The target is a DUF3592 domain-containing protein from Chitinophagaceae.

Target sequence: MPLVFTRRRIRHMTLHYWALVLLGAGWVVYAEGARYRDACISTEGVAHQLLVVRDGRAQRVRPLFRYVLAGDTLYSVAPNADQPPGTRVRLLVSRAHAWDIEVYDYRFWIARGFSSFPVLLFGGLLYTGLLLQARTVARREALLARYQEQEAFEEAEEE

Starting minibinder sequence: GKKERRIFIKTFDDVSDEEFSKALNEFVEEFLEEVDEEEEDEDGSVEFSVQLVNKEKLEEYKKLYNIEEFISKNGVTYYYFDSNKDPKQ

Co-folded model of the target and the binder:
């Protein structure tokens, strides 16, 4: 027998779903990003010059960052960077490959958080839709039960 | 999309910063032209990195990667490798 869900109950269940998902997603994004950050070597870099790169069909200009790692001077282009020459930034350098770098700033966290948005949105719509469908089915069954009860009562009175 | 990255290697030889920057721009232009000639799929991205190394480090890189040569218009030889052909597999 399906549970009867009121509109208020569905709203509360949906809010609890979103609260738990947001807290869980936030924790996962933070834990994964912090694990990646802590696995990398943190160093300060300077935008040295601009290079032309190709992003799909577009040519884009990206900064070439200069940084020092274990006494060696290295230059690498970071993904999604747009700092002008002379800008000092915090870089995360991969321990596996010294040329794999990423700028560590607020955009580092936004990019990781943004990847979760479509899954959360779709999941929430599906969850809410399933709850509303269950409510509709339960109401239909309750109405049928009331109708059958009314017929039985009417038949008993006609004797 | 597929991401291509070429690692351009500069040694500490007698090359001024201005000369190096010109060579790097020549390398970037040639690589982008090469990619355009091979294009059938336009959804990939192209990036570059530069490693400043001494001769000993260059020999280490030769053991780990497939190093190719780039000769600048000034006749100076530089080295590079393609991360897509990197034996990191």
């Amino acid at each position: 027998m399906p549970l009867v869900f009121t509109r208020r109950r569905i709203r509360h269940m949906t809010l609890h779903y979103w609260a738990l998902v947001l807290l869980g997603a936030g924790w996962v994004v933070y834990a994964e990003g912090a694990r990646y950050r802590d696995a990398c070597i943190s160093t300060e870099g300077v935008a040295h010059q601009l290079l032309v790169v190709r992003d799909g069909r577009a040519q884009r200009v990206r900064p070439l960052f200069r940084y020092v790692l274990a006494g060696d001077t290295l230059y690498s282009v970071a993904p999604n960077a747009d700092q002008p020459p002379g800008t000092r930034v915090r870089l995360l350098v991969s321990r596996a490959h010294a040329w794999d770098i990423e700028v560590y700033d607020y955009r580092f966290w936004i990019a990781r958080g943004f990847s979760s948005f479509p899954v959360l949105l779709f999941g929430g719509l599906l969850y809410t839709g399933l709850l509303l469908q269950a409510r509709t089915v339960a109401r239909r069954e309750a109405l049928l039960a009331r109708y059958q009860e009314q017929e039985a009562f009417e038949e008993a009175e006609e004797e | 999309g597929k991401k291509e990255r070429r690692i351009f290697i500069k040694t500490f030889d007698d090359v001024s910063d201005e000369e190096f920057s010109k060579a790097l721009n020549e390398f970037v232009e040639e690589f982008l032209e090469e990619v355009d000639e091979e294009e059938e799929d336009e959804d990939g991205s192209v990036e570059f990195s530069v490693q400043l190394v001494n001769k000993e480090k260059l020999e280490e890189y030769k053991k780990l990667y497939n190093i190719e040569e780039f000769i600048s218009k000034n006749g100076v030889t530089y080295y590079y490798f393609d991360s897509n052909k990197d034996p990191k597999q």

Every structure and outcome here is computed, and none rests on measurement.

## Round 1: Ser49Glu and Tyr61Phe

Ser49, in the binder's second strand, lies against target Ser76, while Tyr61, in its second helix, has no steady contact. My read on Ser49Glu with Tyr61Phe is a probable loss in affinity. The variant cannot be placed reliably on the target. A longer, charged side chain may fit poorly at 49, but the two effects cannot be separated.

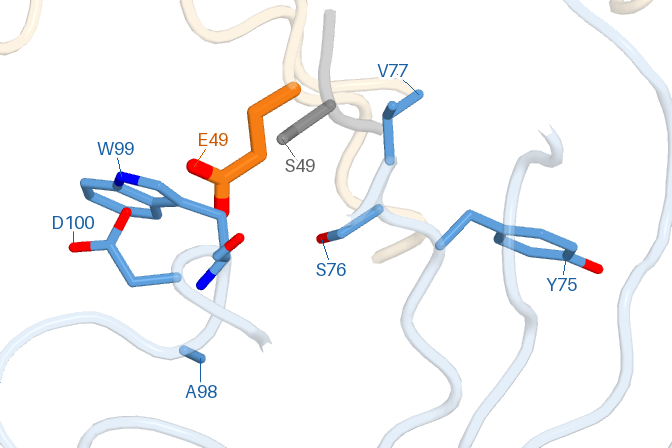
Ser49Glu, overlaid on the parent's pose near target Ser76, Trp99 and Asp100, with the old side chain gray, the new one orange and target residues blue. In every panel, a dashed line is a polar contact in that particular model; the text follows the consensus of the predictions, so the two can differ.

## Round 2: Lys3Glu and Glu39Met

Binder Lys3, in the first strand, has no regular partner, and loop residue Glu39 forms a salt bridge with target Arg54. Introduced together, Lys3Glu and Glu39Met have little predicted effect on binding. The variant's pose is uncertain, but methionine cannot form that bridge, which suggests it is dispensable.

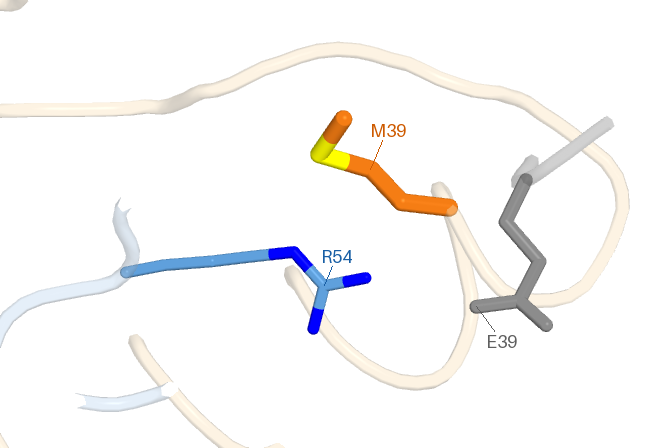
Glu39Met beside target Arg54.

## Round 3: Ser49Met and Tyr65Met

Binder Ser49 meets target Ser76, and loop residue Tyr65 grazes target His97 and Trp99. Compared with the parent sequence, the binder carrying Ser49Met and Tyr65Met shows a predicted loss of affinity. No dependable pose emerges. Room at 49 may be limited whatever the charge, although Tyr65Met could also be responsible.

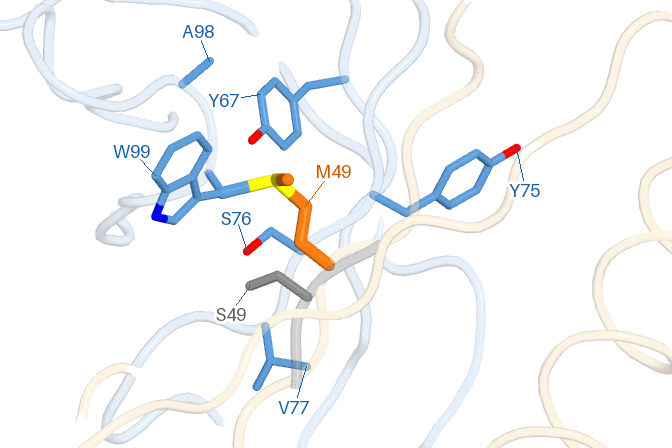
Ser49Met near target Tyr75, Ser76 and Trp99.

## Round 4: Val28Ile and Phe81Gln

Val28, in the binder's first helix, brushes target Leu51 and Val52, and Phe81, in its fourth strand, rests against target Trp99. Upon Val28Ile and Phe81Gln, the complex is predicted to form less readily. Its geometry is unresolved. Losing an aromatic partner for tryptophan is a plausible cause, as is extra bulk at 28.

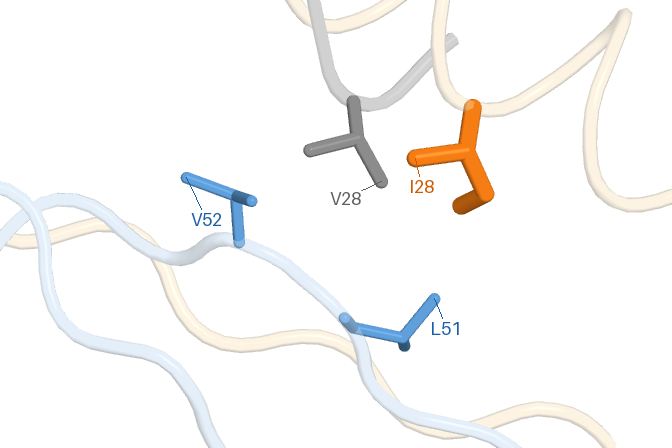
Val28Ile beside target Leu51 and Val52.

## Round 5: Ser21Gln and Leu52Ser

Ser21, in the binder's first helix, hydrogen-bonds to target Gln49, and Leu52, in its second strand, lies against target Thr73 and Tyr75. Ser21Gln with Leu52Ser probably costs affinity, by this prediction. The binder finds no well-defined position. Glutamine may overreach the hydrogen bond, or serine may leave too little nonpolar surface against the tyrosine.

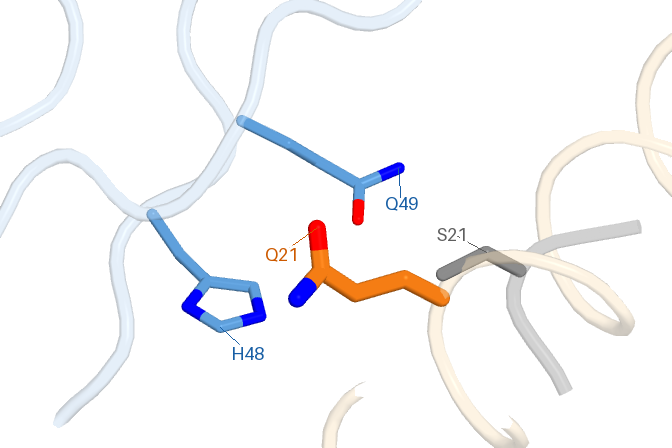
Ser21Gln beside target His48 and Gln49.

## Round 6: Lys3Glu

This round reverses the charge at binder Lys3 alone, a residue without a steady target contact. Introduced into this binder, Lys3Glu leaves predicted binding about the same. The pose is again uncertain, but the result suits a position that contributes little to the interface.

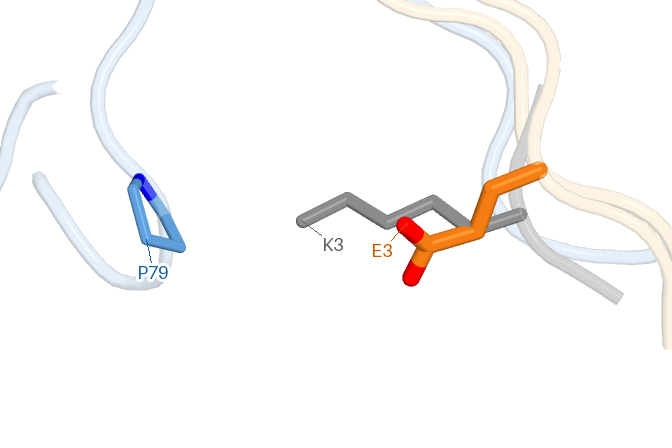
Lys3Glu near target Pro79.

## Round 7: Val50Phe

Binder Val50, in the second strand, meets target Tyr75 through both backbone hydrogen bonding and side-chain packing. Relative to the parent sequence, the Val50Phe binder shows essentially no change in predicted affinity. The ring cannot be located with confidence. Backbone pairing is available to either residue, which may explain the tolerance.

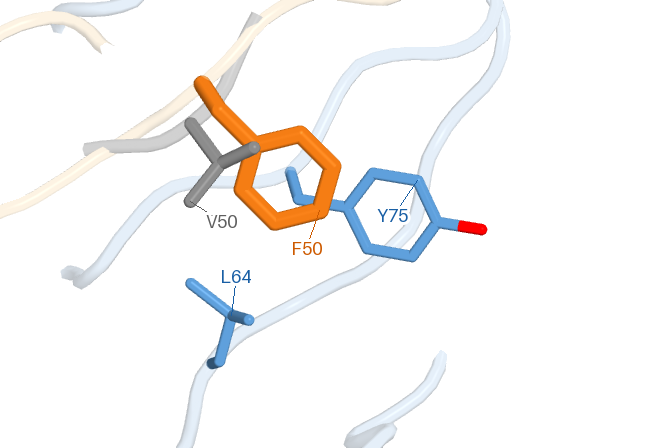
Val50Phe near target Leu64 and Tyr75.

## Round 8: Ile7Lys

Ile7, in the binder's first strand, sits against target Trp99. Upon Ile7Lys, the modelled complex forms less readily. No reliable arrangement is found. A flexible, charged lysine probably covers the indole ring less well than a branched hydrocarbon does, and it may also support the strand less well.

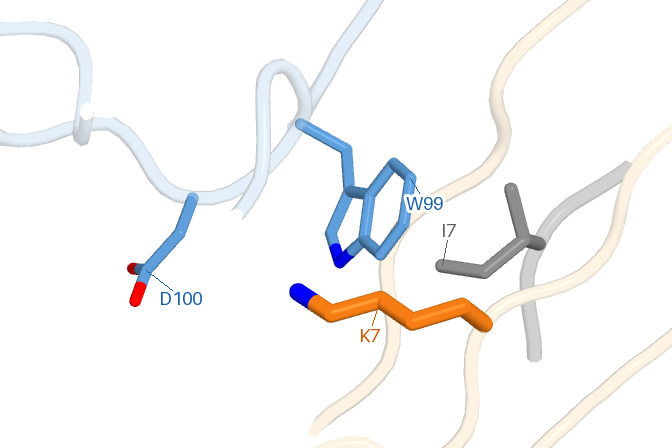
Ile7Lys near target Trp99 and Asp100.

## Round 9: Glu39Gln and Phe81His

Binder Glu39 pairs with target Arg54, and binder Phe81 contacts target Trp99. I read Glu39Gln with Phe81His as a probable loss in predicted affinity. The binding mode is unclear. Because removing the charge at 39 seemed harmless in round 2, suspicion falls on the smaller, more polar ring at 81, without proof.

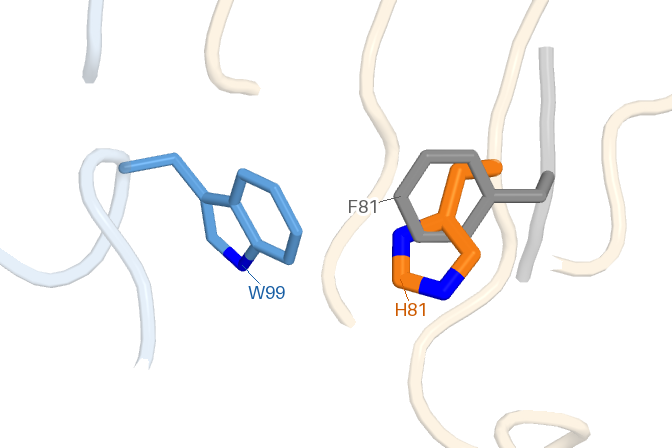
Phe81His beside target Trp99.

## Round 10: Leu52Pro and Phe81Tyr

Binder Leu52 covers target Thr73 and Tyr75, while binder Phe81 adjoins target Trp99. Together, Leu52Pro and Phe81Tyr are predicted to impair binding. The variant has no trustworthy pose. Proline lacks an amide hydrogen and tends to disrupt strands, though tyrosine's added hydroxyl may contribute. The starting design remains the parent sequence.

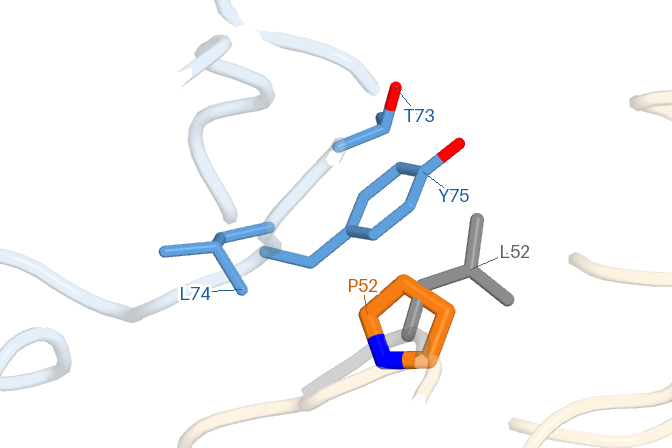
Leu52Pro beside target Thr73, Leu74 and Tyr75.

## Round 11: Gly44Leu

Gly44, at the start of the binder's second strand, hydrogen-bonds backbone to backbone with target Gly56. Compared with the parent sequence, the Gly44Leu binder shows a predicted gain in affinity. The backbone bond persists, and new hydrogen bonds join binder Arg5 to target Ser76 and binder Ser45 to target Asp55. Leucine is less flexible than glycine and probably steadies the strand in a pairing conformation. The substitution is carried forward.

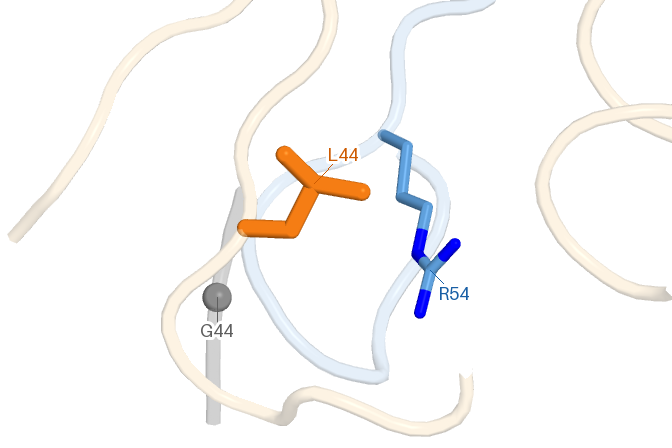
Gly44Leu beside target Arg54.

## Round 12: Phe81Pro

Only binder Phe81, which lies against target Trp99, changes here. Upon Phe81Pro, the complex is predicted to form far less readily. No credible pose remains. Proline removes the aromatic ring and probably distorts the fourth strand, so the damage may involve the fold as well as the contact.

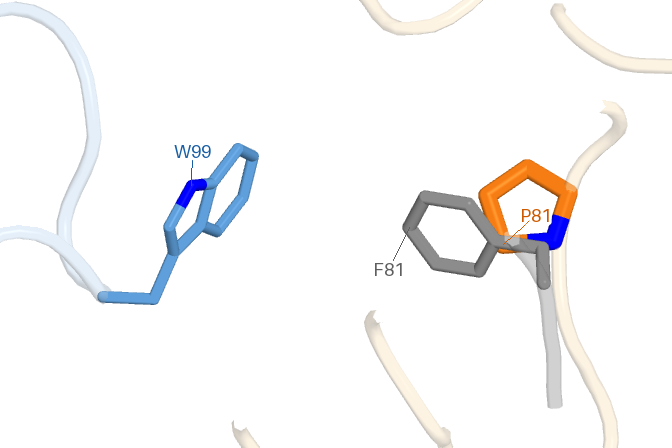
Phe81Pro beside target Trp99.

## Round 13: Phe48Gln and Ser49Val

In the current parent, binder Phe48 lightly contacts a largely nonpolar target patch including Leu51, Val52 and Val53. Binder Ser49 hydrogen-bonds to target Ser76 and lies against it and Trp99. My read on Phe48Gln with Ser49Val is a probable large loss in predicted affinity. The pose is undetermined. Glutamine brings polarity to a greasy surface and valine removes a hydrogen-bonding hydroxyl, and either could be costly.

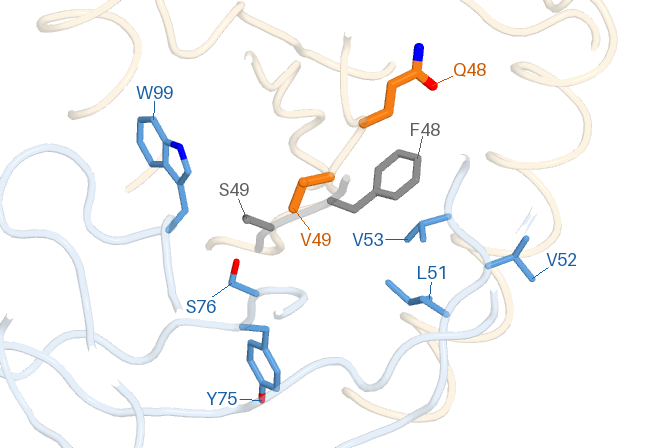
Phe48Gln and Ser49Val, overlaid on the parent's pose near target Leu51, Val53, Ser76 and Trp99.

## Round 14: Leu32Arg

Leu32, in the binder's first helix, leans on target Val52. Introduced into this binder, Leu32Arg weakens predicted binding. The complex has no settled geometry. Arginine likely suits the nonpolar contact poorly, and its charge may be unwelcome near target Arg54.

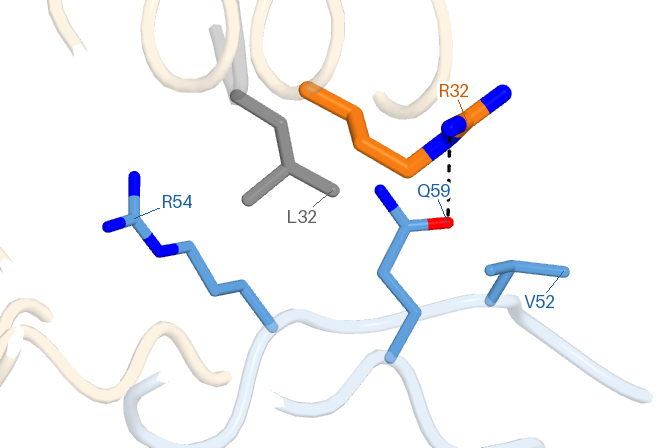
Leu32Arg near target Val52, Arg54 and Gln59.

## Round 15: Glu47Ser

Glu47, in the binder's second strand, makes only glancing contact with target Val77. Against the parent sequence, the Glu47Ser binder shows higher predicted affinity. Serine lightly contacts target Val53 and Val77, and binder Phe48 settles against Val53. Hydrogen bonds are lost from binder Arg5 to the target Trp99 backbone and from binder Ser45 to target Asp55. Removing a long, charged side chain beside the valines may allow a closer fit. Ser47 joins Leu44 in the parent sequence.

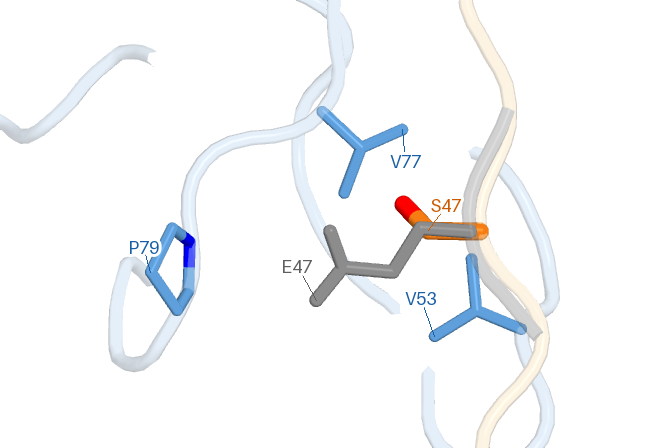
Glu47Ser near target Val53, Val77 and Pro79.

## Round 16: Phe8Leu and Val28Ala

Binder Phe8, in the first strand, has no persistent target contact, while binder Val28 now fits against target Leu51 and Val52. Upon Phe8Leu and Val28Ala, the modelled complex forms about as readily. Leu8 also lacks a partner, and Ala28 only skims the patch. Binder Phe48 gains contact with target Leu51, perhaps compensating. Neither substitution is kept.

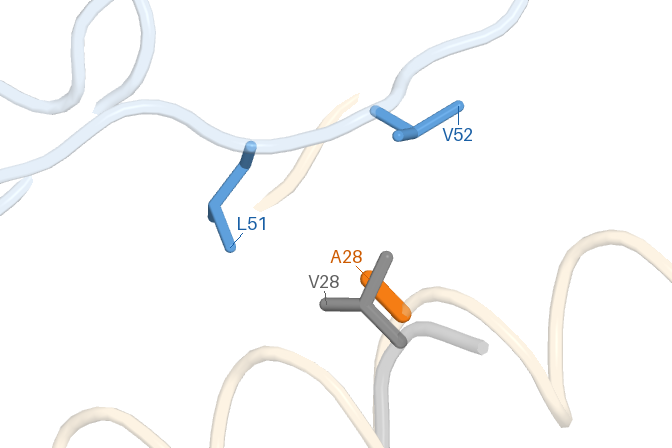
Val28Ala beside target Leu51 and Val52.

## Round 17: Ser45Gly

Ser45, in the binder's second strand, hydrogen-bonds to the backbone of target Gly56. The prediction for Ser45Gly is a probable loss in affinity. Glycine retains only faint contact with target Arg54 and Gly56. The missing hydrogen bond and a more flexible strand are both likely causes.

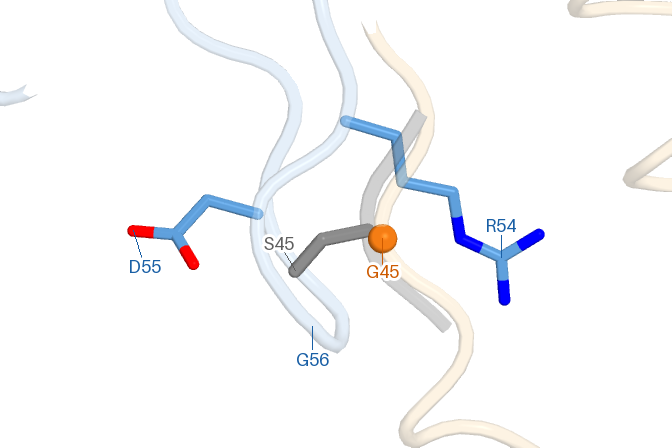
Ser45Gly beside target Arg54, Asp55 and Gly56.

## Round 18: Ser45Asp and Gln51Glu

Binder Ser45 bonds to the target Gly56 backbone, and Gln51, further along the same strand, rests on target Leu74. Introduced together, Ser45Asp and Gln51Glu improve predicted binding. Both contacts survive, although Asp45 approaches the like charge of target Asp55, and Glu51 that of target Asp72.

Binder Glu42 gains a backbone hydrogen bond to target Arg54, and binder Leu44 now lies against that arginine. Binder Phe48 shifts from target Val53 to Leu51 and loses its backbone bond to Val77, while binder Ser49 no longer packs against target Ser76. A closer hold on Arg54 may outweigh these costs, but the contacts do not fully explain the gain, and neither substitution can be credited alone. Both are kept.

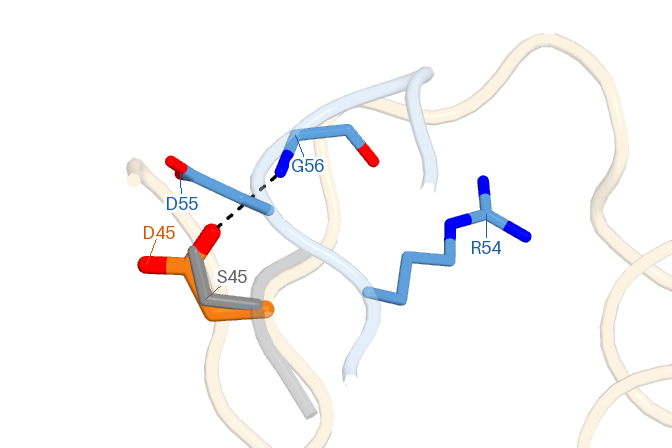
Ser45Asp beside target Arg54, Asp55 and Gly56.

## The resulting design

The best design carries Gly44Leu, Ser45Asp, Glu47Ser and Gln51Glu. It is predicted to bind far better than the starting design, with a confidently modelled interface.

Final sequence: GKKERRIFIKTFDDVSDEEFSKALNEFVEEFLEEVDEEEEDEDLDVSFSVELVNKEKLEEYKKLYNIEEFISKNGVTYYYFDSNKDPKQ

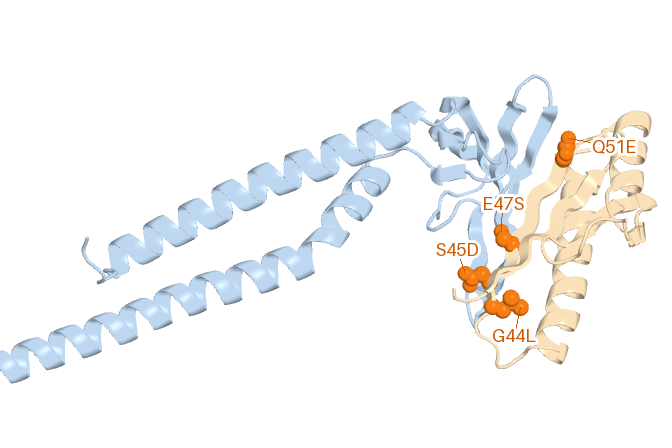
The whole final complex, with the target pale blue, the binder pale orange and side chains that differ from the start as orange spheres.

## What this target wants

The predictions favor a binder strand that pairs along the target's backbone: binder Leu44 with target Gly56, Val46 with Arg54, Val50 with Tyr75, and Leu52 with Thr73. On this strand they prefer leucine to glycine at 44, a hydrogen-bonding side chain at 45, and serine to glutamate at 47. Less certainly, since these positions changed only in pairs, they favor phenylalanine at 48, serine at 49 and leucine at 52.

The binder's first helix supplies nonpolar Leu24, Val28 and Leu32 to the target patch from Leu51 to Val53, with apparent latitude at 28. Around this patch, binder Ser21 and Asn25 hydrogen-bond to target Gln49, and binder Asp36 forms a salt bridge with target Arg54. Farther along, binder Lys57 pairs with target Asp72.

The models also favor keeping binder Ile7 and Phe81, although binder Arg6 and Phe8 are the residues against target Trp99 in the final pose. They argue against positive charge at binder positions 7 and 32, glycine at 44 or 45, and proline in the strands.